The nanobody in this series covers a patch of helix, strand and loop on an HTH hxlR-type domain-containing protein from Bacillota. One helix presents a tryptophan and a leucine among charged side chains, while a neighboring strand supplies a phenylalanine and a loop adds a lysine. All structures here are predicted, and the binding outcomes are computed from them rather than measured.

Target sequence: MKIRSEFTCPLEVTLDMISGKWKPIIIWRLRLGKQQLSTLNKDIQGINQKMLIQHLSELIECGIVEKITYGGYPLKVEYFLTELGWKFLRGLEVFQKIGQEYLGQYDNKSFLSNAR

Starting nanobody: EVQVVESGGGLVQPGGSLRLSCAASGFTSSEILGYVAWYRQAPGNQHERVAIISSDGWTDYRDSVKGRFTISRDNAKNTGYLQMNSLKSEDTAVYYCATWGRTRGNTGIGREYWGQGTQVTVSS

This is the structural model for those sequences.
Amino acid sequence: MKIRSEFTCPLEVTLDMISGKWKPIIIWRLRLGKQQLSTLNKDIQGINQKMLIQHLSELIECGIVEKITYGGYPLKVEYFLTELGWKFLRGLEVFQKIGQEYLGQYDNKSFLSNAR
Amino acid sequence: EVQVVESGGGLVQPGGSLRLSCAASGFTSSEILGYVAWYRQAPGNQHERVAIISSDGWTDYRDSVKGRFTISRDNAKNTGYLQMNSLKSEDTAVYYCATWGRTRGNTGIGREYWGQGTQVTVSS
Repeated sequence: MKIRSEFTCPLEVTLDMISGKWKPIIIWRLRLGKQQLSTLNKDIQGINQKMLIQHLSELIECGIVEKITYGGYPLKVEYFLTELGWKFLRGLEVFQKIGQEYLGQYDNKSFLSNAR
Repeated sequence: EVQVVESGGGLVQPGGSLRLSCAASGFTSSEILGYVAWYRQAPGNQHERVAIISSDGWTDYRDSVKGRFTISRDNAKNTGYLQMNSLKSEDTAVYYCATWGRTRGNTGIGREYWGQGTQVTVSS
């Protein structure tokens, strides 16, 4: 996790916690509930499994995501948002709406919000 | 040892109402009840989140229940509620309460606790 060691605004810390193009998208995909790694990998076009695992590990380290491991063999693992993760999701809902407005030249608003 | 107990399930006709309760107990003196979420599971399906309420009152709902279900909480009793109105046959499921137990001021460190489930059946 690369959170800057010196900052002038607490916003710098929260932005570092979700830095990059993938972490906000991972949080967004978890809004509907617990998800397996395979489901997240399939739903996030362009991310490979190694990158997804690394980002999930960083999100867990900072307390945004947690995982649950079900007993048995092979092991099942699901990922879900902590309460801190739900707080981040609140902010991302605003960003999602801004993105939809920016993409308003596409007259099918389901293109991005319903598909992803 | 935190325990979560659901109650209020039952059999009801379409268009009817039920109120589910989720009582959480066994928190240590340093722990508080964070979010309360309701999930449901019909046979052969995976759990789906129905509603969530955070410790500061923010709520979110699955689209299929918006306008019909209302989640609320009573922090003094460590209890969450799901008011279910205008029930449909597709709402038939076992309903589970999942709670986040955490320390005050740190929403990212904690543990999720699940109850045993309460059956809701909507049939004519």

Residues are numbered sequentially along each chain, not by an antibody scheme. Each mutant is built on the working design, the best so far, and compared with it.

## Mutant 1: G108Y

Relative to the starting design, G108Y is predicted to strongly disfavor complex formation. In the binder's CDR3, G108 just grazes target G63, T82 and L84. With tyrosine there, the nanobody cannot be placed reliably, which suggests that the loop lies too close to the target to admit a ring.

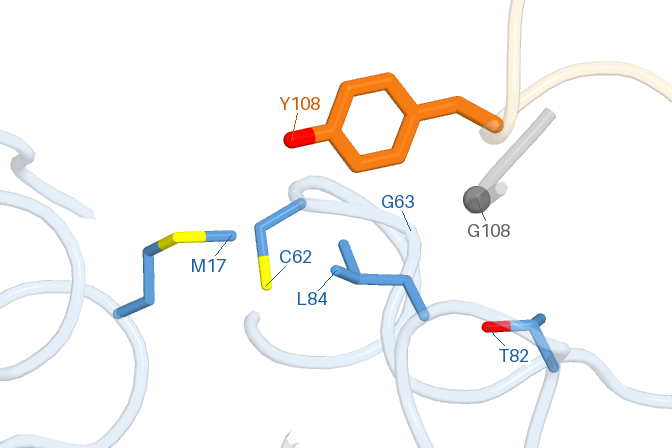
G108Y near target G63, T82 and L84, with the old side chain gray, the new one orange and target residues blue. Only one of the repeated predictions is pictured each time, with dashes for its possible hydrogen bonds; only those that persist from model to model count as bonds in the text.

## Mutant 2: R102H

R102H is a predicted improvement. The CDR3 arginine forms a salt bridge with target E83, whereas histidine makes no lasting contact. Binder T107 gains packing against target K87, but the contacts do not clearly explain why giving up a salt bridge helps. H102 is carried forward.

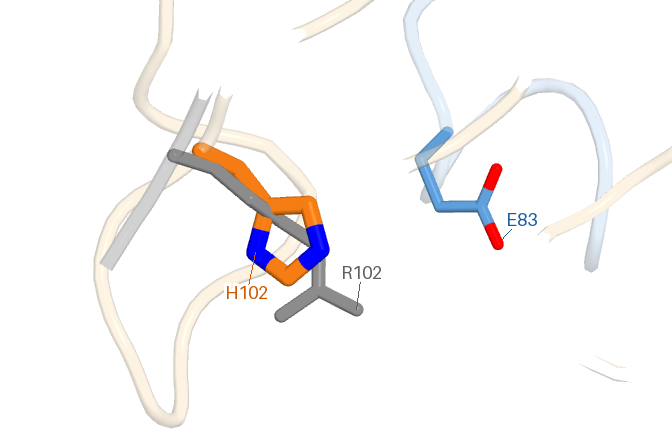
R102H, shown with target E83.

## Mutant 3: S54L

The prediction for S54L is enhanced binding. Serine in CDR2 only brushes target E83, while leucine packs against both E83 and W86. The larger nonpolar side chain probably covers more of the tryptophan ring and the glutamate's carbon chain. Although binder T107 loses its contact with target K87, L54 joins the working design.

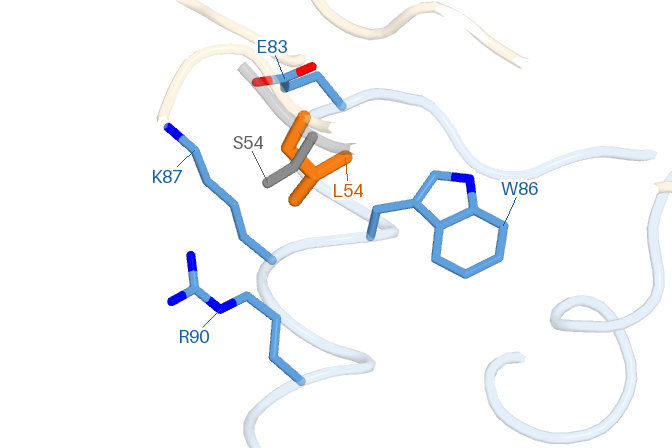
S54L beside target E83, W86, K87 and R90.

## Mutant 4: W100Y

The W100Y mutant shows reduced binding in the model. Either ring at this CDR3 position rests on target F80, T82 and E83. Elsewhere, hydrogen bonds form to the backbone of target L81 and E83, but binder W58 loses its packing against target W86. That loss, or tyrosine's smaller surface, may account for the decline. W100 stays.

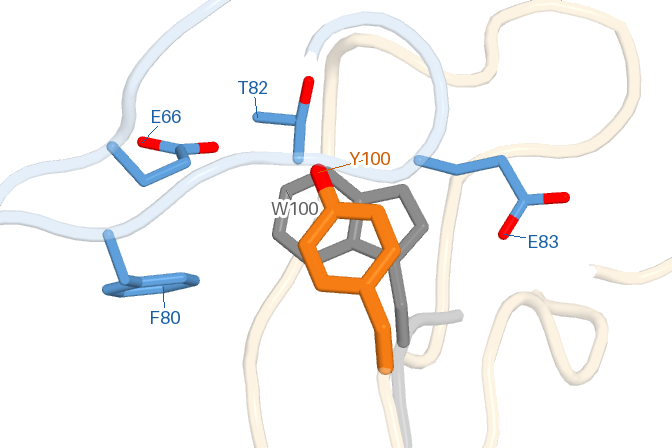
W100Y with target E66, F80, T82 and E83.

## Mutant 5: G108A

With G108A in place, the target is expected to be engaged less well than by the working design. Alanine presses against target G63 and L84, which glycine only skims. More contact need not mean a better fit: even a methyl group may crowd this spot or restrict the loop's backbone. Glycine is retained.

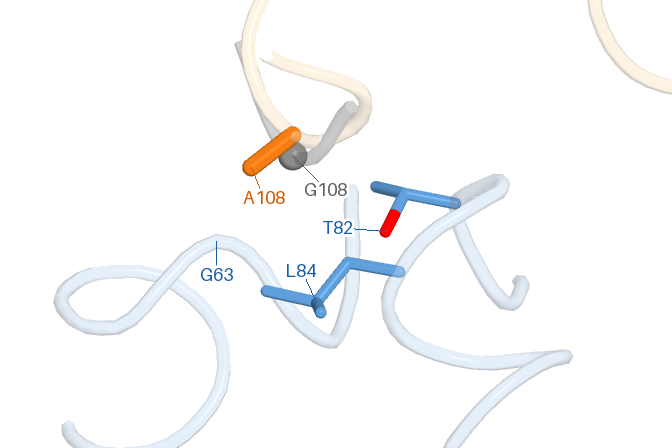
G108A next to target G63, T82 and L84.

## Mutant 6: Y35L

Y35L is computed to be a setback. In CDR1, Y35 lies against target T82, E83 and W86 and makes a backbone hydrogen bond to E83. Leucine preserves all of this except the T82 contact, suggesting that it cannot span the site as a flat ring does. Tyrosine remains.

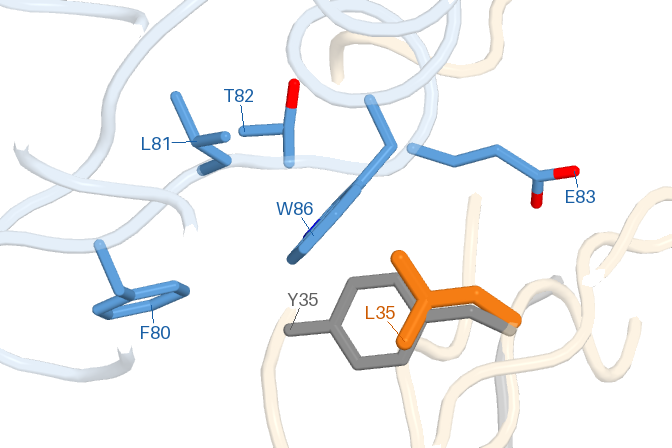
Y35L among target F80, L81, T82, E83 and W86.

## Mutant 7: I32V and E112I

Relative to the working design, I32V and E112I together are predicted to favor complex formation. Neither residue at CDR1 position 32 touches the target consistently. In CDR3, E112 forms a salt bridge with target K34 and packs against F80; isoleucine gives up the bridge and contacts both I68 and F80, a nonpolar pair suited to its side chain.

Target K34 finds other partners, with hydrogen bonds from framework H47 and, at its backbone, from framework Y39. Binder Y35 also gains a hydrogen bond to the backbone of target L81. Both substitutions are carried forward, and their contributions cannot be separated.

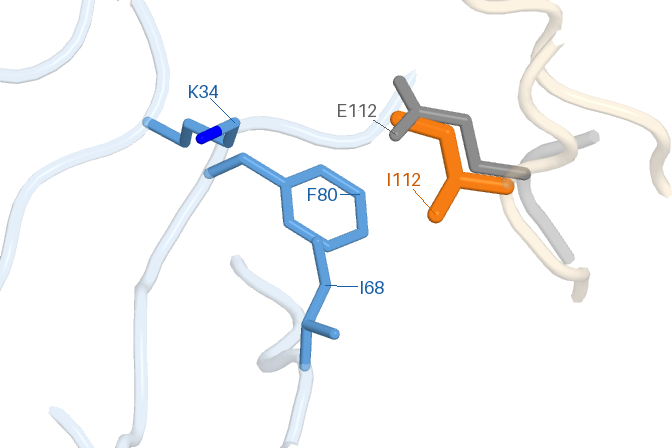
E112I with target K34, I68 and F80.

## Mutant 8: D56E and D60G

For the CDR2 pair D56E and D60G, the prediction is reduced binding. E56 keeps the aspartate's salt bridge to target R90, but its longer side chain brings negative charge near target E83. G60 removes a similar close approach between binder D60 and target E93 and makes no steady contact itself. New repulsion or a looser backbone could be responsible, and neither substitution is kept.

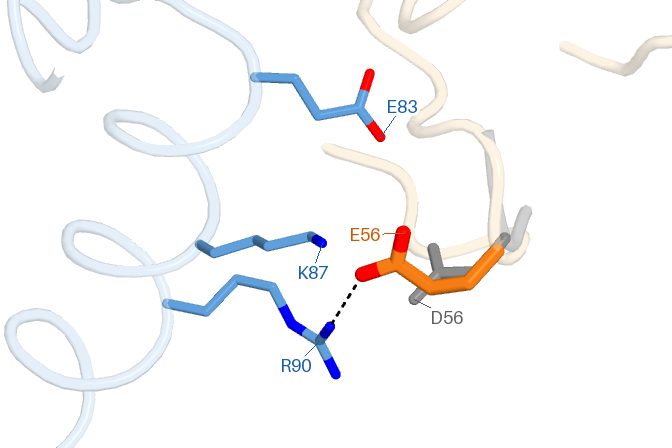
D56E near target E83, K87 and R90.

## Mutant 9: H102R

The H102R mutant shows greatly reduced predicted binding. Neither side chain holds a target contact in this background, so arginine does not recover its earlier salt bridge. Binder Y39 and H47 also lose their hydrogen bonds to target K34, and Y39 its packing there. The effect may be indirect, perhaps through the shape of CDR3. H102 stays.

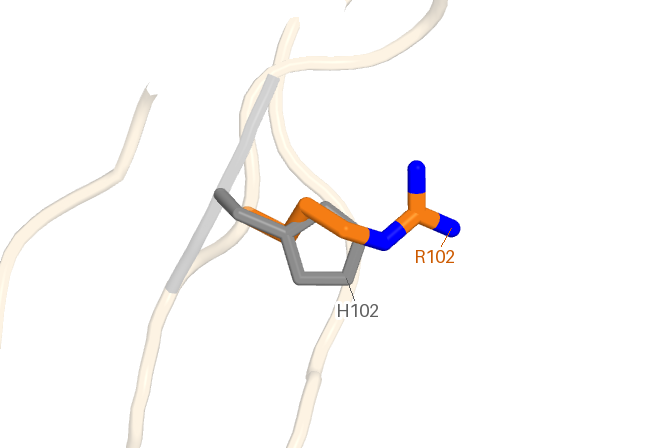
H102R, with no target residue close enough to be drawn.

## Mutant 10: G101V

With G101V in place, the modelled nanobody engages the target about as well as the working design does. Neither glycine nor valine makes a persistent target contact, which probably explains why this CDR3 position tolerates added bulk while position 108 does not. The working design is unchanged.

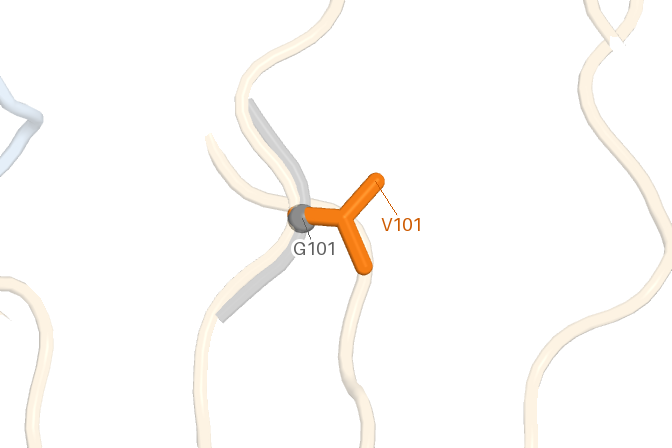
G101V, with no target residue near enough to appear.

## Mutant 11: Y35F

Compared with the working design, Y35F is expected to leave complex formation essentially unaffected. Phenylalanine loses the hydrogen bond to target L81 but keeps the other contacts and adds packing against F80. Binder T107 also gains a backbone hydrogen bond with target L84. The ring appears to matter more than the hydroxyl. Y35 is retained.

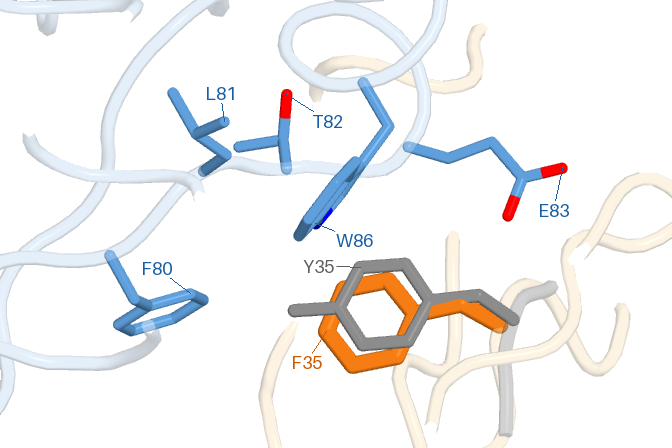
Y35F beside target F80, L81, T82, E83 and W86.

## Mutant 12: Y35N

Y35N is a large predicted setback and is set aside. The mutant has no dependable binding geometry from which to read contacts. A small polar amide presumably cannot replace the ring's packing across target T82, E83 and W86.

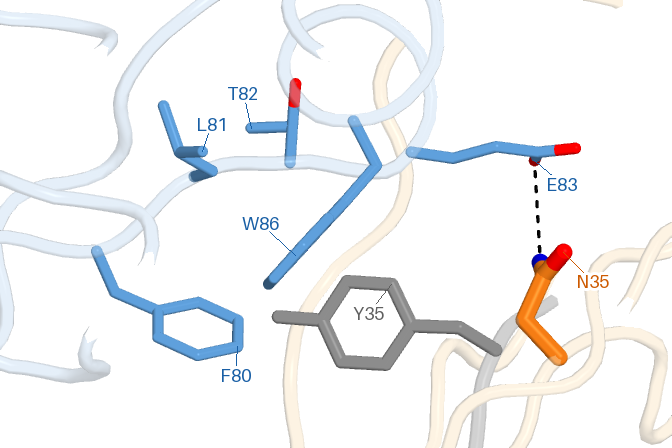
Y35N with target F80, L81, T82, E83 and W86.

## Mutant 13: T107R

The prediction for T107R is sharply reduced binding. In CDR3, threonine sits against target E83 and L84. Arginine keeps these contacts and forms a salt bridge with E83, but also lies against the positively charged target K87. Repulsion or crowding may outweigh both that bridge and a new one between binder D56 and target K87. T107 stays.

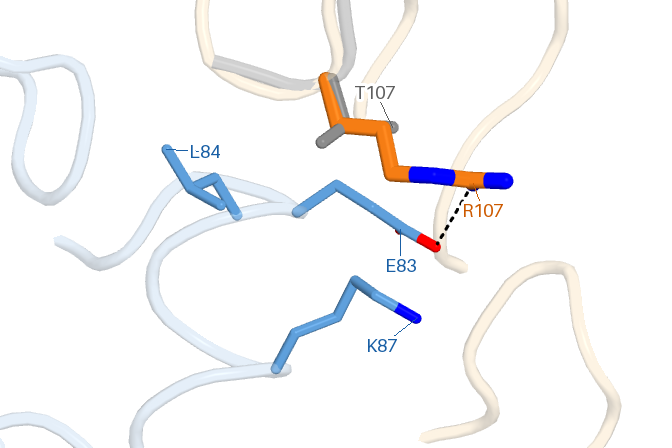
T107R near target E83, L84 and K87.

## Mutant 14: Y35V

The Y35V mutant shows much weaker computed binding and is not kept. As with asparagine, no reliable arrangement of the complex emerges. Valine is nonpolar but short, so hydrophobicity alone seems insufficient to replace a ring that reaches from target T82 to W86.

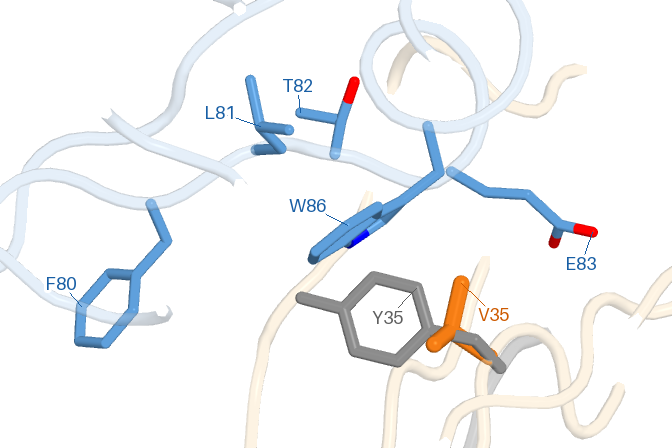
Y35V among target F80, L81, T82, E83 and W86.

## Mutant 15: W100Y in a new background

With W100Y placed in the current working design, the target is predicted to be engaged less well. Tryptophan now reaches target E66 as well as F80, T82 and E83, and tyrosine misses E66. Binder H47 loses its hydrogen bond to target K34, although binder T107 gains a backbone bond with target L84. Both backgrounds point to a preference for the broader ring, and W100 remains.

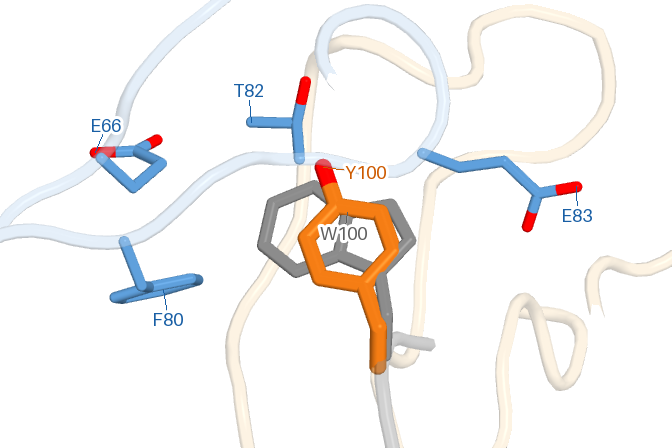
W100Y beside target E66, F80, T82 and E83.

## Mutant 16: T107I and G108R

Together, T107I and G108R amount to a predicted setback. Isoleucine adds target K87 to threonine's contacts with E83 and L84. Arginine only grazes target C62, G63 and L84, gaining little over glycine for its size. The result fits the other replacements of G108, but cannot be assigned to either substitution alone. Neither is adopted.

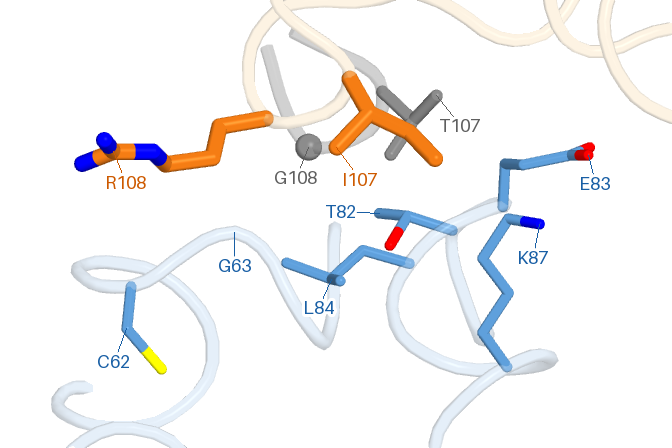
T107I and G108R with target C62, G63, T82, E83, L84 and K87.

## The final design and the target's preferences

The best design overall is mutant 7, which carries I32V, S54L, R102H and E112I. It is predicted to bind far better than the starting nanobody, and its interface is modelled with confidence.

Final sequence: EVQVVESGGGLVQPGGSLRLSCAASGFTSSEVLGYVAWYRQAPGNQHERVAIILSDGWTDYRDSVKGRFTISRDNAKNTGYLQMNSLKSEDTAVYYCATWGHTRGNTGIGRIYWGQGTQVTVSS

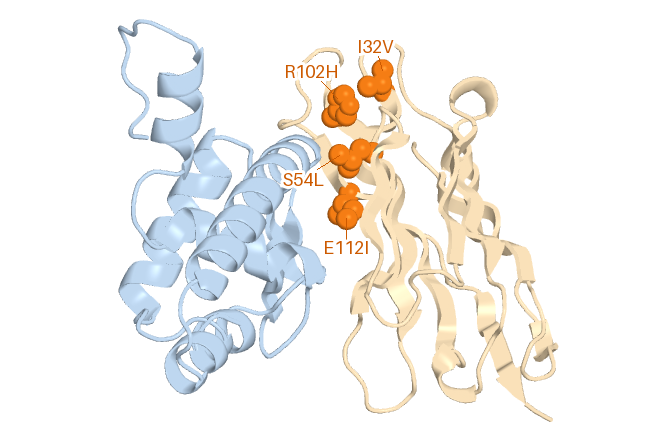
The final complex, with the target pale blue, the binder pale orange and side chains that differ from the start as orange spheres.

The predictions favor broad aromatic and nonpolar cover over target F80, T82, E83 and W86. On the binder, this means tyrosine or phenylalanine at 35, tryptophan at 100 and leucine at 54, with I52 and W58 also lying against target W86. Isoleucine at 112, tested only alongside V32, extends the cover to target I68. Polar contacts complete the modelled interface: binder S55 bonds to target E83, binder D56 pairs with target R90, and framework Y39, H47 and R49 hold the target segment from R31 to K34.

In CDR3, the predictions prefer histidine to arginine at 102, threonine at 107 and glycine at 108, while position 101 accepts valine. They disfavor the nonaromatic residues tried at 35, a smaller ring at 100, arginine at 107 beside target K87, added bulk at 108 and the combination of D56E with D60G.